The starting design is a 68-residue minibinder that lays a helix, a loop and a strand against 3-oxoacyl-[acyl-carrier protein] reductase from Streptomyces.

Target sequence: MVERRWGRIVNIGSVNARAGRTNLVAYSTAKAGLLGLTRSLARELGPYGICVNTVMPGAIQVEAENTLPAQHRARPEDQIKRQCVPRRGRPEDVAALVAFLVGPSASFITGQSVHVDGGWLLH

Starting design: SEDEIAKQEALEEQKEVMEAVEKAVEEEMAKKEEIENVQVNFFLLFVDSSGKAELFPQTLNFPRPRNN

Modelled complex:
Amino acid sequence: MVERRWGRIVNIGSVNARAGRTNLVAYSTAKAGLLGLTRSLARELGPYGICVNTVMPGAIQVEAENTLPAQHRARPEDQIKRQCVPRRGRPEDVAALVAFLVGPSASFITGQSVHVDGGWLLH
Amino acid sequence: SEDEIAKQEALEEQKEVMEAVEKAVEEEMAKKEEIENVQVNFFLLFVDSSGKAELFPQTLNFPRPRNN
Repeated sequence: MVERRWGRIVNIGSVNARAGRTNLVAYSTAKAGLLGLTRSLARELGPYGICVNTVMPGAIQVEAENTLPAQHRARPEDQIKRQCVPRRGRPEDVAALVAFLVGPSASFITGQSVHVDGGWLLH
Repeated sequence: SEDEIAKQEALEEQKEVMEAVEKAVEEEMAKKEEIENVQVNFFLLFVDSSGKAELFPQTLNFPRPRNN
């Protein structure tokens, strides 16, 4: 007899799975594969009270980018022009959605992919 | 190379996102005892200059401390 459990699985994807990005062909391929993984696991694990979702970060400003050569640093205004929210994303923007998805209030959300990208890629 | 620079950018982004996620999930679990069996998966795949695949699978597991 299979017993009910409670659980949350969150896969960290990327908007690049839909937008693509030069120099990251394998990366974008693997991130796209997470969508299929998420859907299949959600169907298999849902009967056990386990929700499975993907969070899709957009362009995230990180402290480490200040260690890159200036020619490779992203220009904030170029990215902001592509999105609805007029600021760059931060790691905490992604983390806030993950914290919600692992909580009890997200019990009817499973098999989904959610962009945290300031409205860069509308789908 | 442009590929190597892009790889390093993705790795650093993952590191900082992972740190923020870990903190936020731990805070949520401290507030809500019903949260258990939480897993957050990060998976990076790159192909190096020789055509070899490089995999960086990382999983955050959040165990619930045992209380009496």

The binder's helix rests V17, A20, V21, A24 and V25 on the target helix spanning P91 to V102. In the loop, binder I35 meets target W6, G103 and P104, while strand residues Q39 and N41 pair with the target backbone at R8, V10 and I12. Every structure and binding effect described here is computed, not measured. Each mutant is made from, and compared with, the best design so far, called the parent sequence.

## Mutant 1

V38L+F43V is predicted to bind far worse. In the parent sequence, V38 touches target V102 and F43 touches target A30. The mutant cannot be placed reliably, so contacts cannot show which edit is responsible.

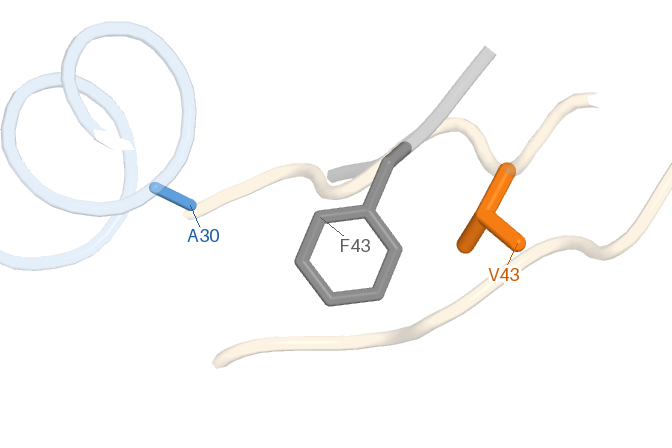
F43V overlaid on the parent pose, with the old side chain gray, the new one orange and target A30 blue. Throughout, dashed lines are the polar contacts of just the one model drawn; only those that persist from model to model count as bonds in the text.

## Mutant 2

With V17T+F42Y, the modelled interface deteriorates sharply. The binder shifts, and its residue 17 leaves target P91 and V94 for I60, while Y42 stays against target I12. Both edits add a hydroxyl beside nonpolar residues, where it may be costly to bury.

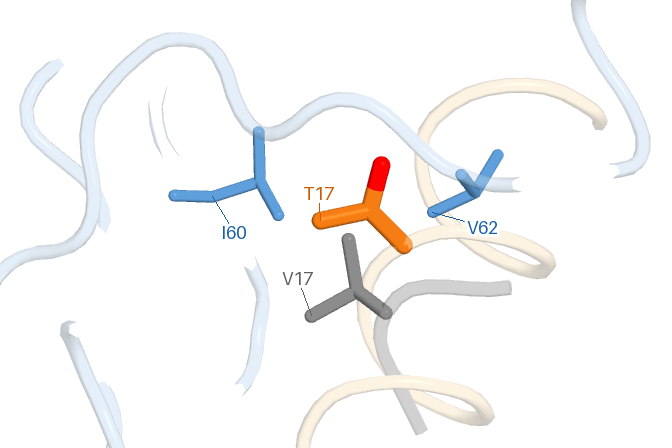
V17T near target I60 and V62, with the parent overlaid on the new pose.

## Mutant 3

E9Y+Q39L is predicted to bind better and becomes the parent sequence. Binder residue 9 trades a salt bridge with target R21 for contact with V62, A64, E65 and L68. L39 keeps its backbone pairing, and binder F43 gains a backbone hydrogen bond with target I12. The tyrosine's broad packing plausibly helps, although neither edit is tested alone.

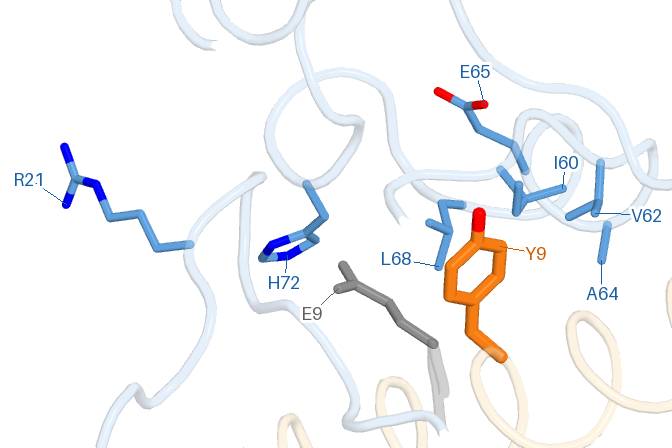
E9Y among target R21, V62, A64, E65 and L68.

## Mutant 4

N37Q+N41T makes the modelled interface much worse. Both positions keep their backbone pairing, but Q37 loses contact with target R4 and a hydrogen bond to the W6 backbone. T41 still hydrogen-bonds to target N11 without nestling against it. Asparagine's reach may suit these sites.

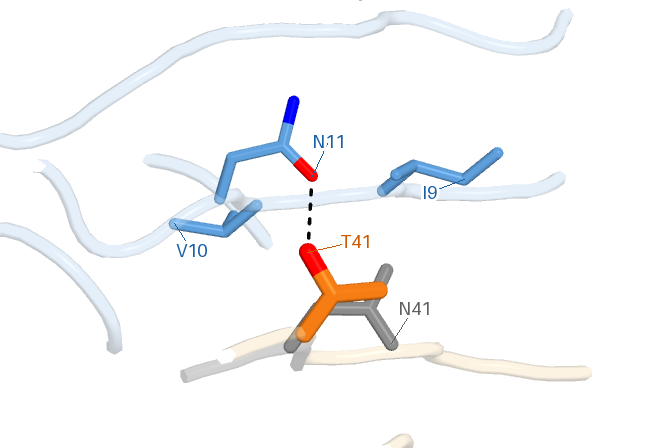
N41T beside target I9, V10 and N11.

## Mutant 5

E16L+A20I leaves predicted binding about the same and is not kept. Leucine cannot make binder E16's hydrogen bonds to the backbone of target E63 and A64, while the larger I20 reaches target E92 as well as P91. The loss and gain may cancel.

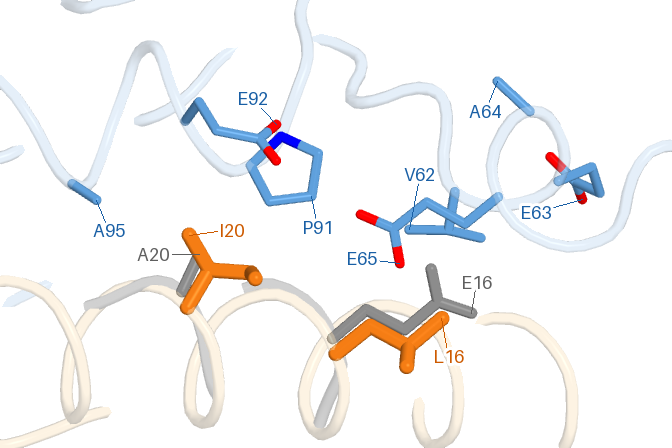
E16L+A20I with target V62, E63, A64, P91 and E92.

## Mutant 6

With I5L+A20T, the modelled interface is essentially as good as before, and the parent sequence stands. L5 turns a glancing contact with target L68 into packing against L68 and P69, and T20 adds target E92. Binder E12 meanwhile loses target A64.

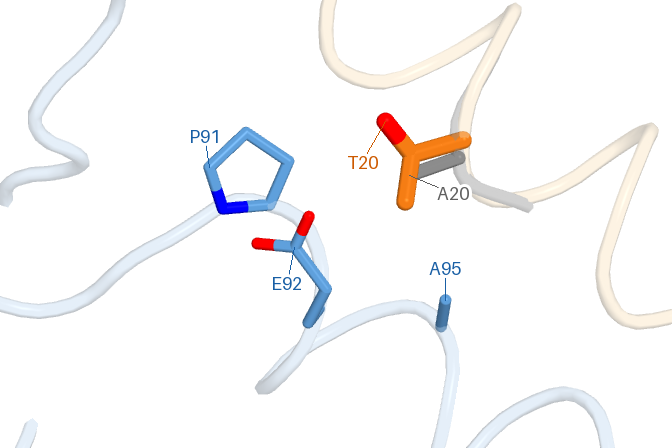
A20T beside target P91, E92 and A95.

## Mutant 7

V40Y+F43I is predicted to bind much worse. Binder V40 previously sat against target I12, and F43 against target N11 and L34. No dependable pose emerges, so crowding by tyrosine and underfilling by isoleucine remain conjectures.

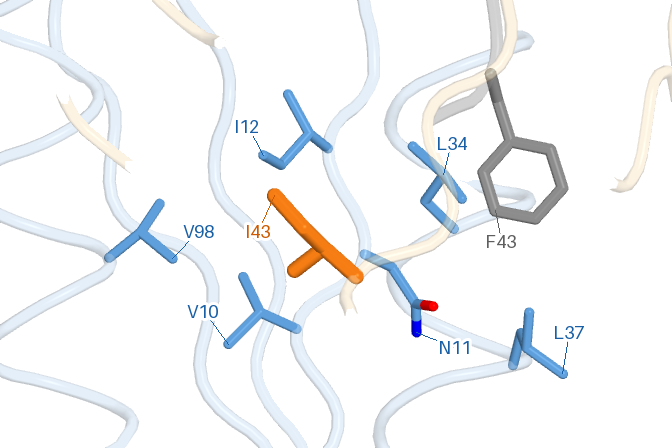
F43I overlaid on the parent pose, near target N11, I12 and L34.

## Mutant 8

E12H+V21A causes a large deterioration in the modelled interface. H12 retains the contact with target A64, but A21 only grazes target A95 and V98, against which valine sat snugly. Lost hydrophobic packing is the likelier cause, though the histidine may contribute.

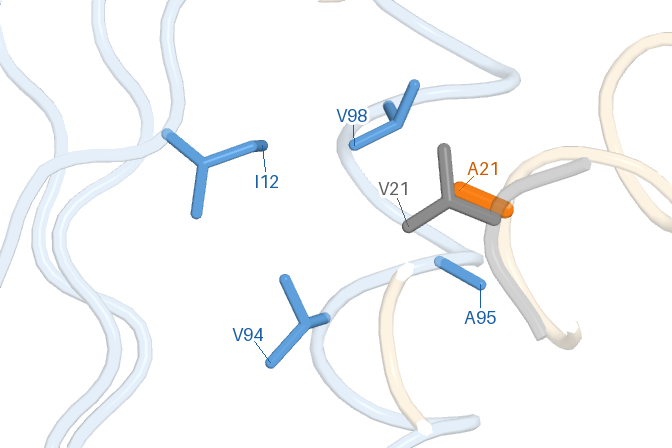
V21A facing target I12, V94, A95 and V98.

## Mutant 9

For E16M+F46L, predicted binding is worse. M16 keeps target V62 but gives up the hydrogen bonds to the E63 and A64 backbone. L46 still touches target N16. Either the missing bonds or the missing aromatic ring could matter.

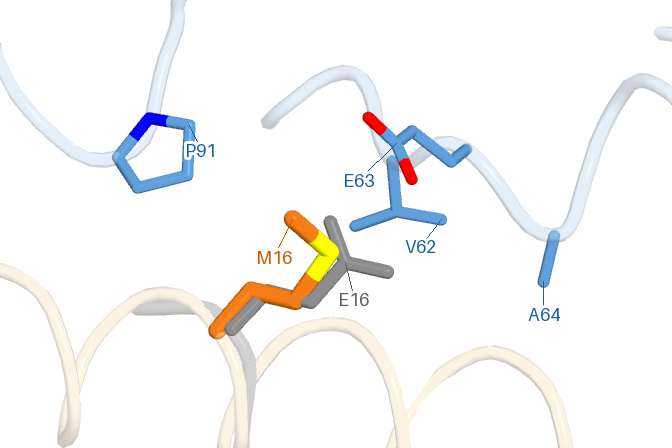
E16M beside target V62, E63 and A64.

## Mutant 10

V21P+E28Y is predicted to bind far worse. In the parent sequence, V21 fits against target A95 and V98, whereas E28 only brushes target A99. The mutant's placement is uncertain, but proline lacks a backbone NH and may distort the binder's helix.

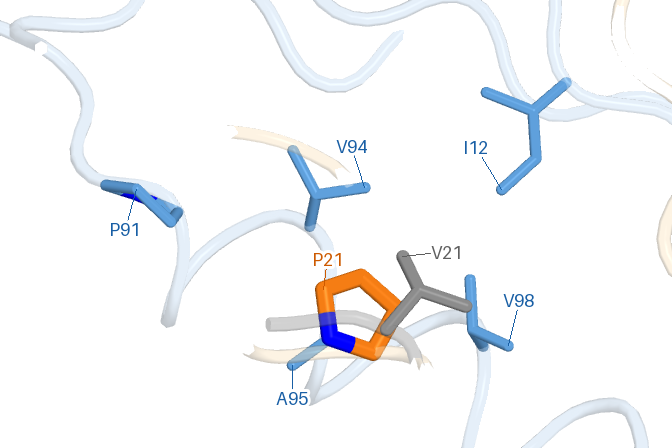
V21P overlaid on the parent pose, near target V94, A95 and V98.

## Mutant 11

Under I35E+F42I, the modelled interface deteriorates greatly. E35 loses isoleucine's hold on target W6, G103 and P104, and binder K32 and E34 also leave P104. I42 keeps its contact with target I12. A charge probably suits the loop's nonpolar site poorly.

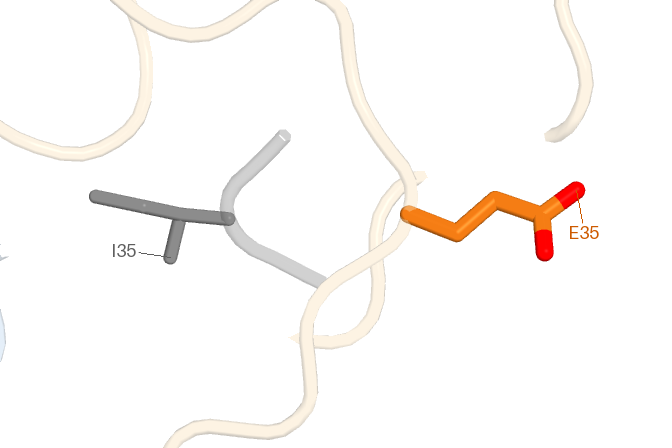
I35E with the parent overlaid on the new pose and no target residue near enough to draw.

## Mutant 12

With K32H+L39Q, the modelled interface improves, and this mutant becomes the parent sequence. H32 touches target P104 as lysine did, and the restored Q39 keeps the backbone pairing with target R8 and V10. A ring might fit proline well, but the contacts do not explain the gain.

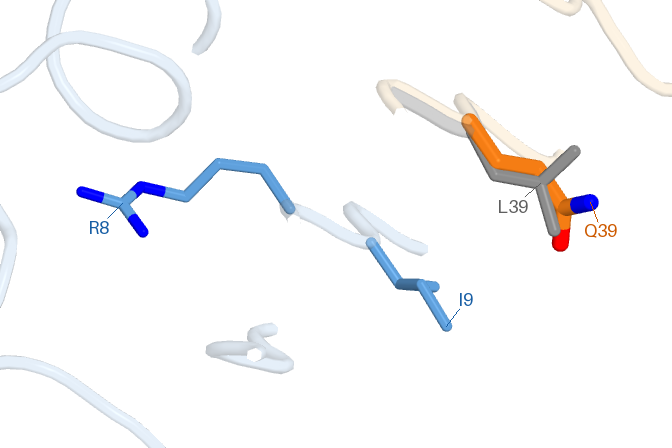
L39Q beside target R8 and I9.

## Mutant 13

V38P+S49A is predicted to bind much worse. The binder shifts, its residue 38 moves from target V102 to W6, and A49 loses a faint contact with target R18 and A19. Proline's constrained backbone probably disturbs the start of the binder's strand.

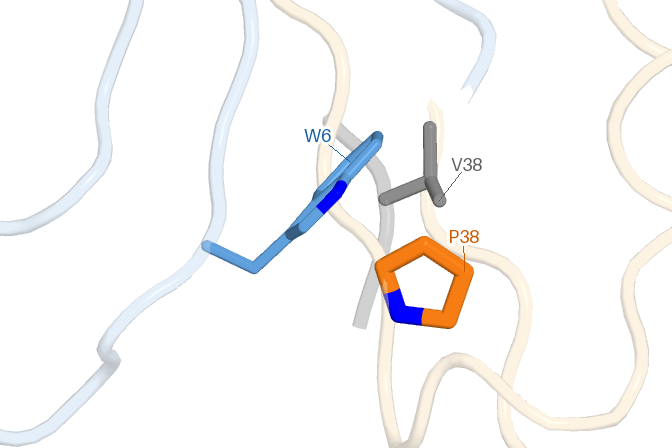
V38P near target W6, with the parent overlaid on the new pose.

## Mutant 14

Y9E+N37L worsens predicted binding. Glutamate only skims target L68 and H72, abandoning tyrosine's patch on V62, A64 and E65. L37 bonds through its backbone to target W6 and R8, but binder I35 slips off target G103 and P104. The result fits a useful role for Y9 without proving it.

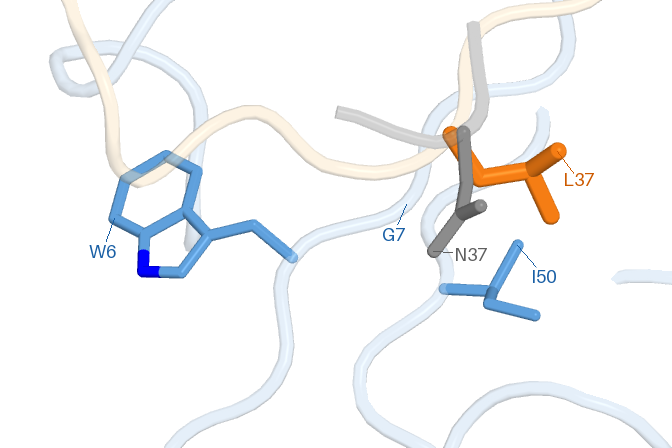
N37L beside target W6, G7 and I50.

## Mutant 15

E16M+E28I is predicted to bind about as well as the parent sequence and is not carried forward. M16 again loses the hydrogen bonds to target E63 and A64, while I28 keeps target A99. New bonds from binder Y9 and E13 might compensate, but they also appear in mutant 9, which casts suspicion on F46L there.

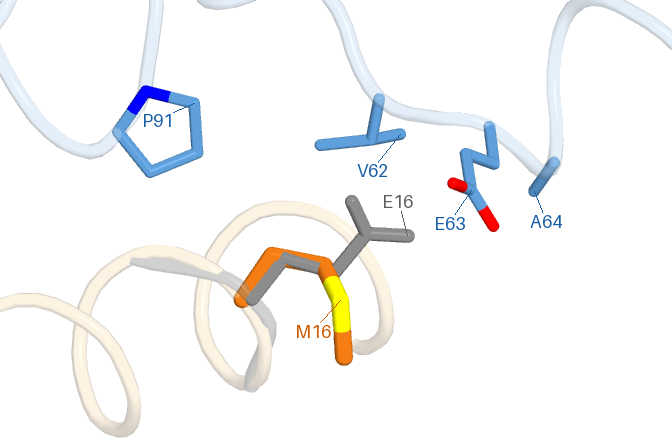
E16M with target V62, E63, A64 and P91.

## Mutant 16

V17I+N37F leaves predicted binding roughly level, so the parent sequence remains. I17 adds target I60, and F37 exchanges the hydrogen bond to target W6 for contact with G7 and I50. Losses elsewhere, including binder V25 against target V102, may offset these gains.

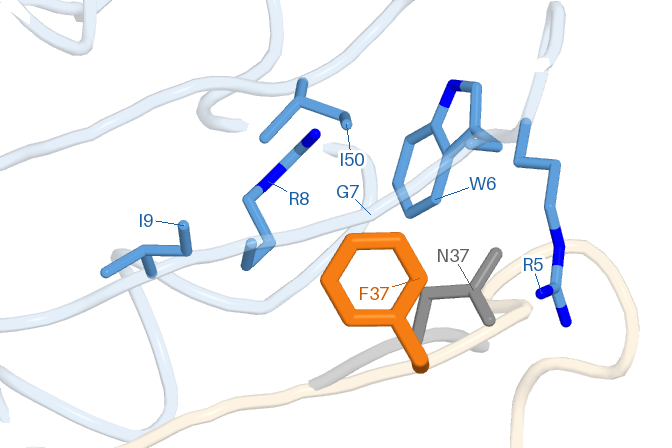
N37F among target W6, G7, R8 and I50.

## The best design and what the target favors

The best design is mutant 12, which differs from the start by E9Y+K32H and is predicted to bind far better than the starting design.

Final sequence: SEDEIAKQYALEEQKEVMEAVEKAVEEEMAKHEEIENVQVNFFLLFVDSSGKAELFPQTLNFPRPRNN

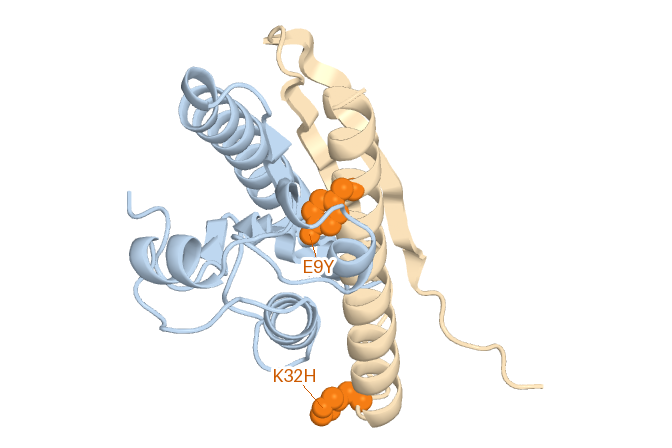
The final complex, with the target pale blue, the binder pale orange and E9Y+K32H as orange spheres.

Because the edits come in pairs, preferences at single positions are inferences. On the binder's helix, the predictions favor tyrosine at 9 against the target's V62 to L68 stretch, and branched nonpolar residues at 17 and 21 against target P91, V94, A95 and V98. Binder positions 5, 16, 20 and 28 appear more tolerant.

In the binder's loop, they favor histidine at 32 beside target P104 and a hydrophobic residue at 35 beside target W6. Along the strand, they favor unbroken backbone pairing with target R8 through R18, keeping binder V38, Q39, V40, N41 and the phenylalanines at 42, 43 and 46. They argue against proline in the helix or strand, charge at 35, added hydroxyls at 17, 40 or 42, and smaller side chains at 21 or 43.